Nanobody variants against a pyridoxamine 5'-phosphate oxidase family protein

The target is a pyridoxamine 5'-phosphate oxidase family protein from Eubacteriales.

Target sequence: MLNESVVKLLKEGMWDLATCADGEPNVVPVAFKDVTEDGKLVVGDVFLETTLNNIKANDGKIAISVYDAQNLEGYQIKGTAQYVTEGEIVDTFKAMVEEMFNGAATAKGALIITPEKVIVTTPGADNKKEI

Starting nanobody, numbered sequentially along the chain: EVQLVESGGGLVQAGGSLRLSCAASGFTFQIKVFGWYRQAPGKQRVVVASISLFGHNNYANSVKGRFTISRDNAKNTVYLQMNSLKPEDTAVYYCARSSYLRPTIPDSWGQGTQVTVSS

Computed backbone of the complex, before any changes:
Amino acid sequence: MLNESVVKLLKEGMWDLATCADGEPNVVPVAFKDVTEDGKLVVGDVFLETTLNNIKANDGKIAISVYDAQNLEGYQIKGTAQYVTEGEIVDTFKAMVEEMFNGAATAKGALIITPEKVIVTTPGADNKKEI
Amino acid sequence: EVQLVESGGGLVQAGGSLRLSCAASGFTFQIKVFGWYRQAPGKQRVVVASISLFGHNNYANSVKGRFTISRDNAKNTVYLQMNSLKPEDTAVYYCARSSYLRPTIPDSWGQGTQVTVSS
Repeated sequence: MLNESVVKLLKEGMWDLATCADGEPNVVPVAFKDVTEDGKLVVGDVFLETTLNNIKANDGKIAISVYDAQNLEGYQIKGTAQYVTEGEIVDTFKAMVEEMFNGAATAKGALIITPEKVIVTTPGADNKKEI
Repeated sequence: EVQLVESGGGLVQAGGSLRLSCAASGFTFQIKVFGWYRQAPGKQRVVVASISLFGHNNYANSVKGRFTISRDNAKNTVYLQMNSLKPEDTAVYYCARSSYLRPTIPDSWGQGTQVTVSS
């Protein structure tokens, strides 16, 4: 599903995470994020509120935009998120957040996102192509 | 104190295999990103392989299918399995650590281990 160019951007760039409920869109940047070996996208929950509410209300639907302004390369990833409060991914995000905030904050859980569609947003001949 | 200590280098004939290890200490291993880099004489140090927090790997095109990076969070160790070695793989190999926020910018390096592949 995720090719090398997509994974490179996901690892190097900030993700803008979009959700929607009751016709109202929400988008937030997420900093605690990574890609797993099996191609899941993971997001640590420290301050997510509206995002989690929208995920619960809208069958887990999400979109992620990632973009490299220097090379004008970008992708939209659509998928389904599941929220978890236990496991190795959550423990790792807890350790990360606690280190970053010097123990003043921690992760409450994590989103596990299964990518379902990747759309090229790079300008040019491949724009809007599903990959 | 942050320490990365490479081992497993040496002299090997072309077609052979080596396994490099990087023992890490002085920091919380599971929350860091790691990579293996190499530097041939007179050349720039270049990335060979990298591994994310949750096991997703990247490889330079020149080593895909031959090299495998892995990590063992319980042993605080990063590995590089090198198979089907070629003379052009001859270099000093370095283990590097990066923060999760800047995963492609090393903030700590090991001292390096020499890999020499004879034809």

All structures and binding outcomes here are computed predictions, not measurements.

Round 1. L53F, in CDR2, is predicted to bind worse than the starting design, which remains the baseline. The leucine rests against target M96, and its backbone hydrogen-bonds to target D34. With phenylalanine, the nanobody has no reliable placement on the target, perhaps because the rigid ring needs more room than the site offers.

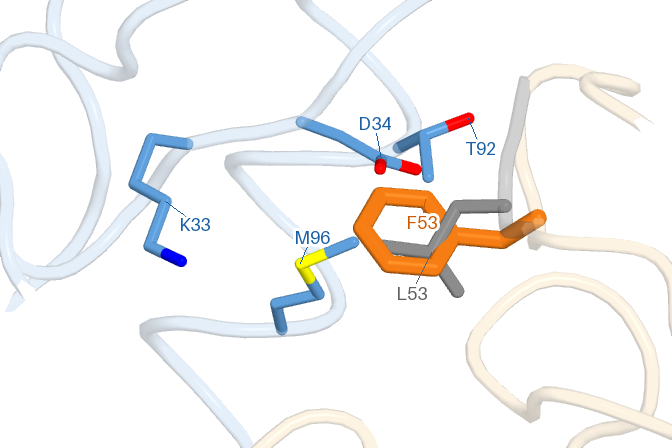
L53F beside target K33, D34, T92 and M96, with the old side chain gray, the new one orange and target residues blue. Each close-up shows one of several predicted models, with close polar atoms joined by dashes; the discussion ignores those that don't recur across predictions.

Round 2. F54D+Y100W is disfavored by the calculation. In CDR2, F54 lies against target D34, T36, V42, I89, T92 and F93, a largely nonpolar pocket between strands and a helix. In CDR3, Y100 hydrogen-bonds to the backbone of target A31, F32 and K33. The variant yields no dependable complex. Burying aspartate's charge is a plausible cause, but the two replacements are not separated.

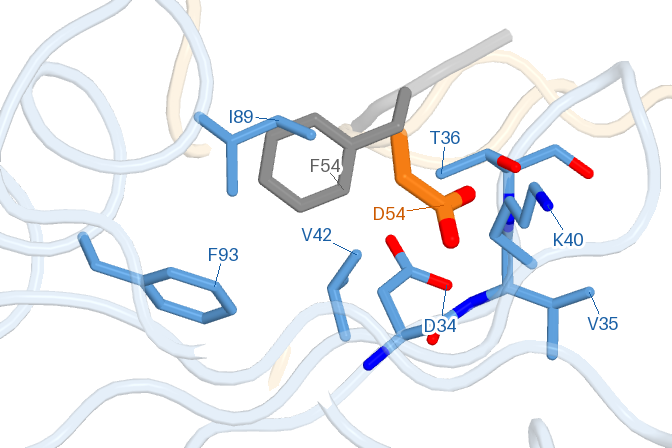
F54D, laid onto the earlier design's pose, among target D34, T36, V42, I89 and F93.

Round 3. With I31R, in CDR1, predicted affinity is lower. The isoleucine covers A95, M96 and E99 on a target helix. Arginine could in principle pair with that glutamate, yet the binding geometry becomes uncertain, suggesting that a compact nonpolar side chain suits this surface better.

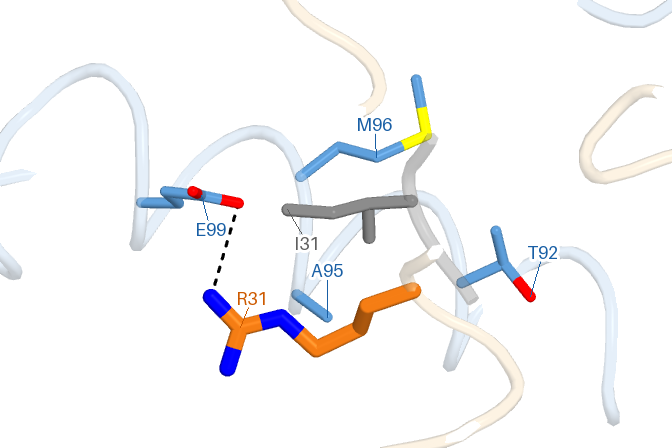
I31R next to target T92, A95, M96 and E99.

Round 4. F54G is inferior by the score. Glycine removes the ring from the pocket lined by target V42, I89 and F93, and no convincing arrangement emerges. The empty space probably matters, and added flexibility may also unsettle the main-chain hydrogen bond to target E37.

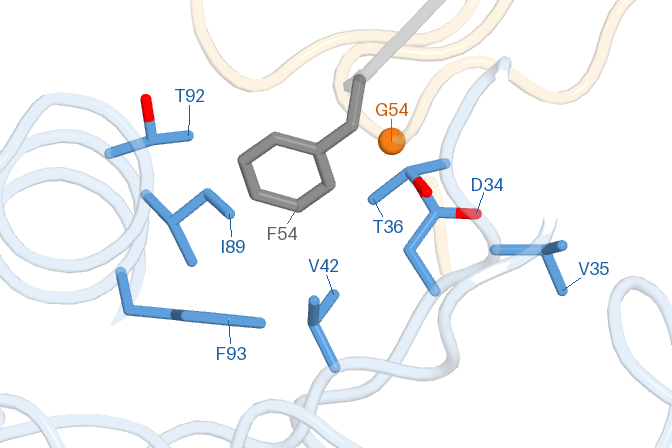
F54G, superimposed on the earlier design's pose, with target D34, V42, I89, T92 and F93.

Round 5. F54H+H56R is predicted to be harmful. Histidine puts a smaller, more polar ring at the pocket position, while arginine replaces a CDR2 histidine that leans on target V7, V35 and T36. The variant cannot be placed reliably. Poorer pocket filling would fit round 4, though either replacement could be responsible.

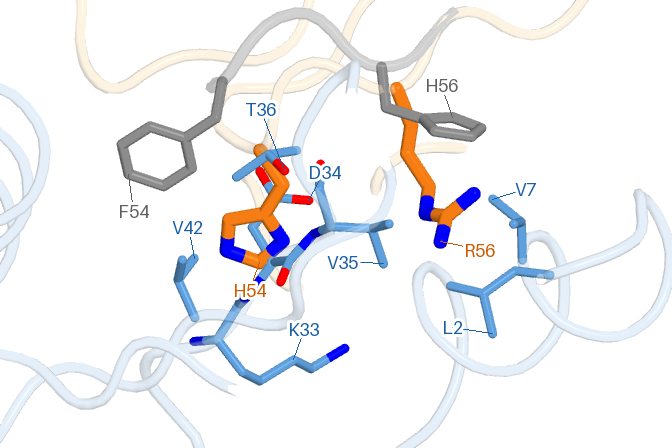
F54H+H56R, laid onto the earlier design's pose, near target V7, D34, V35, T36 and V42.

Round 6. The calculation disfavors L53K. Lysine brings a charge to where leucine meets the nonpolar side chain of target M96, and the resulting complex is too uncertain to read. Together with round 1, this suggests a preference for a medium-sized, uncharged side chain.

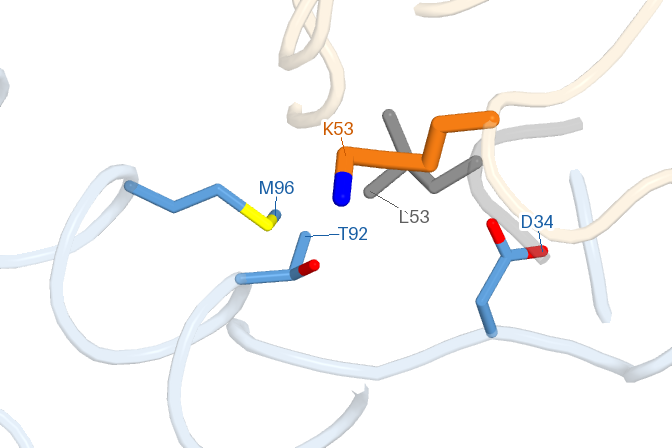
L53K alongside target D34, T92 and M96.

Round 7. Q30K, in CDR1, is predicted to bind better and becomes the baseline. Both glutamine and lysine only graze target D91, T92 and A95, so direct contacts do not explain the gain. A positive charge may simply suit this acidic target helix.

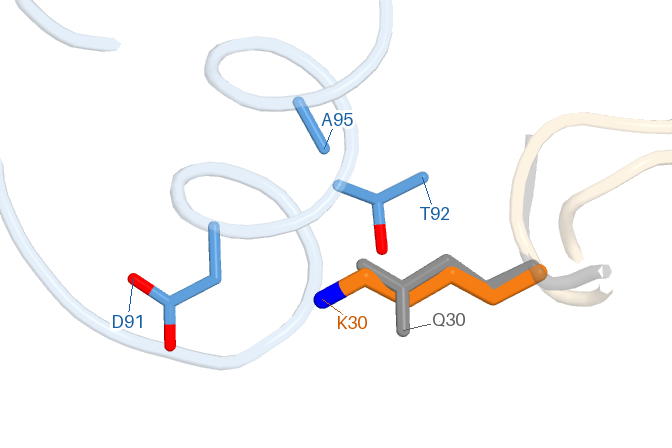
Q30K near target D91, T92 and A95.

Round 8. H56A+N58T gives far higher predicted affinity, and both CDR2 replacements are carried forward. A56 gives up histidine's contacts with target V7 and T36 and its side-chain hydrogen bond to target K11, but keeps the backbone bond to that lysine and still touches it and target V35. Where N58 hardly reaches the target, T58 sits against target K8 and K11 and hydrogen-bonds to the latter. Binder S50 also gains hydrogen bonds to target K11, and binder S52 settles against it. The loop appears to fit more closely around the lysine, though neither replacement can be credited alone.

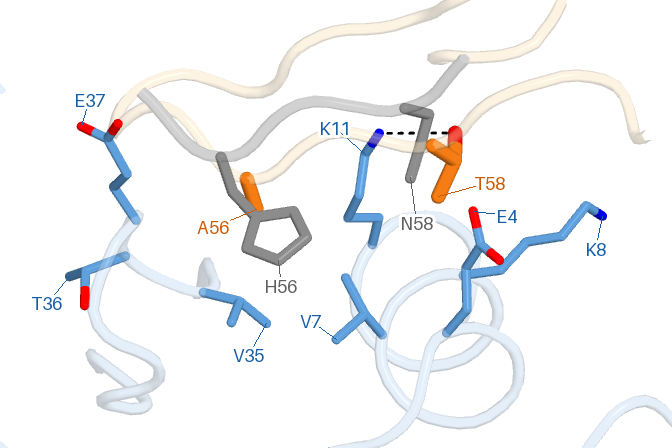
H56A+N58T with target V7, K8, K11, V35 and T36.

Round 9. S52T, in CDR2, is predicted to bind worse. The serine touches target K11 and hydrogen-bonds to target D34 and the backbone of target V35. Threonine keeps the first two interactions and presses against the aspartate, but loses the backbone bond. Its extra methyl probably turns the hydroxyl out of position.

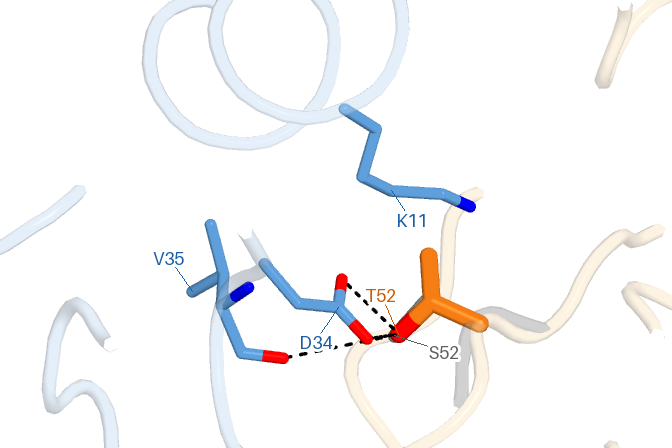
S52T among target K11, D34 and V35.

Round 10. S52H is far inferior by the score. Histidine likewise retains target K11 and D34 while losing the bond to target V35. Hydrogen bonds also disappear between the binder F54 backbone and target D34, and between binder T58 and target K11. The larger side chain seems to disturb its neighbours in a tight space.

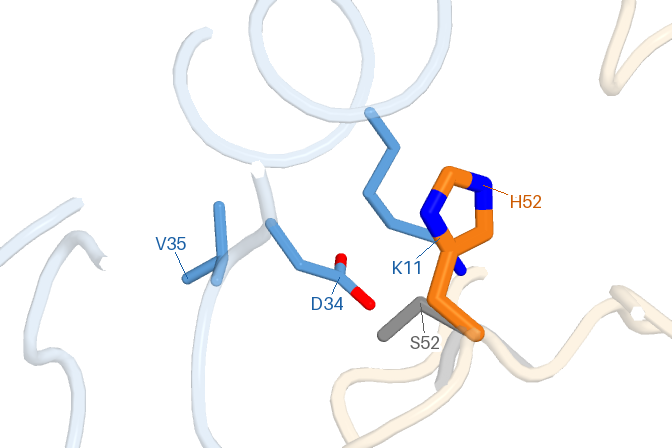
S52H with target K11, D34 and V35.

Round 11. I31L+I51W is strongly disfavored by the calculation. L31 still meets target A95 and E99 but no longer target M96. In CDR2, W51 only brushes target K11, as isoleucine does. Binder K32 loses its salt bridge to target E99, and binder S50 and S52 each lose an interaction with target K11. Tryptophan's bulk may distort CDR2 while leucine shifts CDR1, but their shares are unknown.

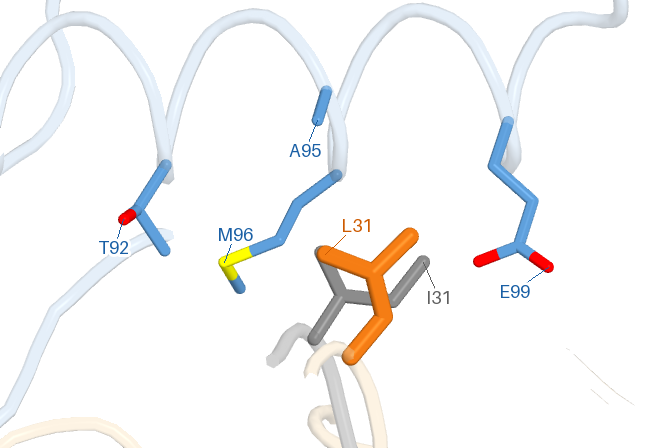
I31L beside target T92, A95, M96 and E99.

Round 12. Predicted affinity is lower with K30N. The lysine lies loosely beside target E88, D91, T92 and A95, whereas asparagine skims only target T92. Binder S52 also loses its contact with target K11. As in round 7, the inference is that a long, positive side chain suits the acidic patch better than a neutral amide.

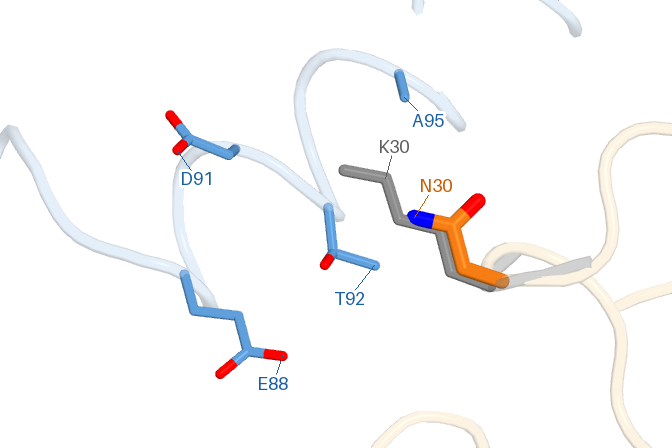
K30N near target E88, D91, T92 and A95.

Round 13. N57A, in CDR2, is predicted to be helpful and joins the baseline. Neither residue makes more than glancing contact with target V7 and K11. Elsewhere, binder K30 gains a salt bridge to target E88 and binder Y100 settles against target A31, while binder S50 loses a hydrogen bond to target K11. Local contacts offer no explanation, so the effect may be indirect.

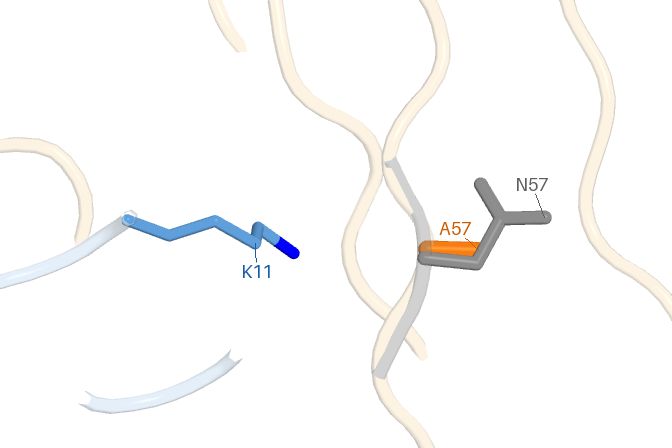
N57A next to target K11.

Round 14. L53D+F54I is predicted to bind far worse. In the baseline, both positions hydrogen-bond through their backbones to target D34, and binder F54 fills the pocket. The variant has no trustworthy placement. The new aspartate may repel target D34, and isoleucine may fill the pocket poorly, but this round isolates neither effect.

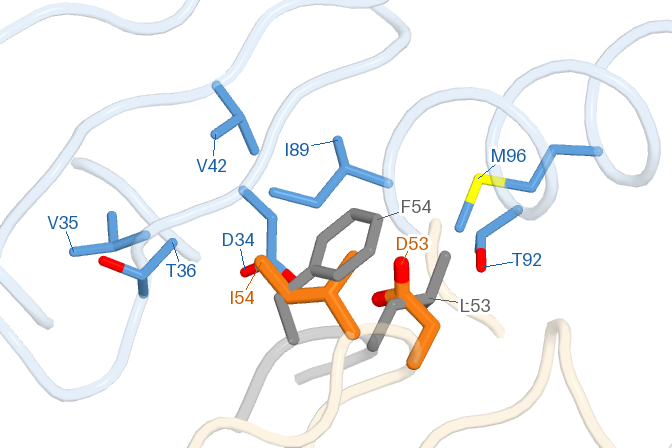
L53D+F54I among target D34, T36, V42, I89, T92 and M96.

Round 15. L101F, in CDR3, is predicted to be harmless but no better, so the baseline keeps leucine. The ring extends the contact with target M100 to target loop residues A31 and F32, and binder L53 regains target M96. However, binder K32 loses its salt bridge to target E99. These changes may roughly cancel.

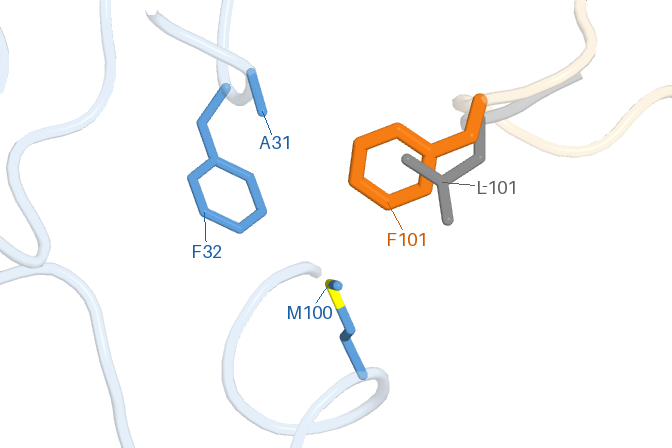
L101F with target A31, F32 and M100.

Round 16. Y100A is favored by the calculation and is kept. The tyrosine lies across target A31, F32, K33 and M96 and hydrogen-bonds to the backbone of target A31 and K33. Alanine retains just a faint contact with target M96, while binder L101 now reaches target A31. The lost contacts would suggest the opposite outcome; possibly the tyrosine carries a cost in strain or in burying its hydroxyl.

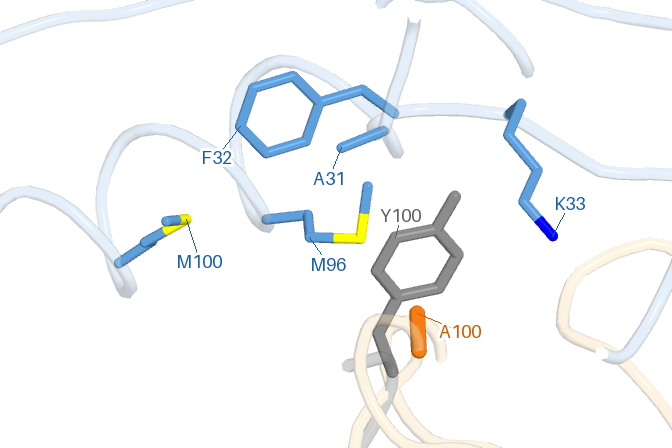
Y100A beside target A31, F32, K33, M96 and M100.

The best design in the series carries Q30K+H56A+N57A+N58T+Y100A. It is predicted to bind far better than the start, and its interface is modelled with confidence.

Final sequence: EVQLVESGGGLVQAGGSLRLSCAASGFTFKIKVFGWYRQAPGKQRVVVASISLFGAATYANSVKGRFTISRDNAKNTVYLQMNSLKPEDTAVYYCARSSALRPTIPDSWGQGTQVTVSS

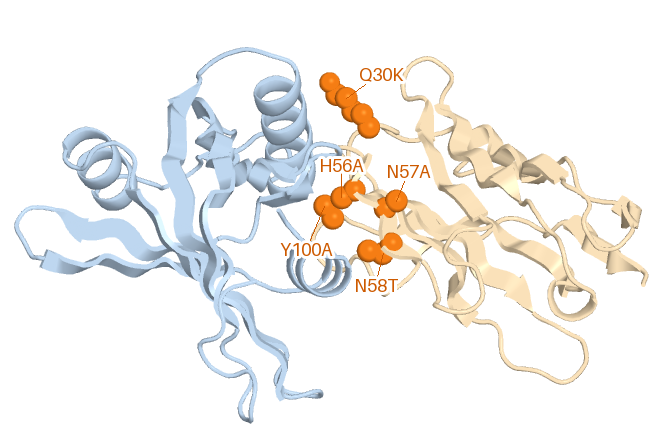
The whole final complex, with the target pale blue, the binder pale orange and side chains that differ from the start as orange spheres.

The predictions favor an interface centred on CDR2. Binder F54 supplies a nonpolar ring for the pocket around target V42, I89 and F93, with backbone bonds to target D34 and E37. Beside it, the favored residues are leucine at 53 and a small serine at 52 that bonds to target D34 and V35. Binder S50, A56 and T58 gather small side chains around target K11, and alanine is preferred to asparagine at 57.

Along the acidic target helix, the predictions favor nonpolar binder I31 flanked by K30 and K32, which pair with target E88 and E99. Framework K64 similarly pairs with target E4. In CDR3, alanine is preferred to tyrosine at 100, and either leucine or phenylalanine at 101 covers target M100. The calculations argue against charge at binder positions 31 and 53, extra bulk at 52 and 53, and giving up the phenylalanine at 54.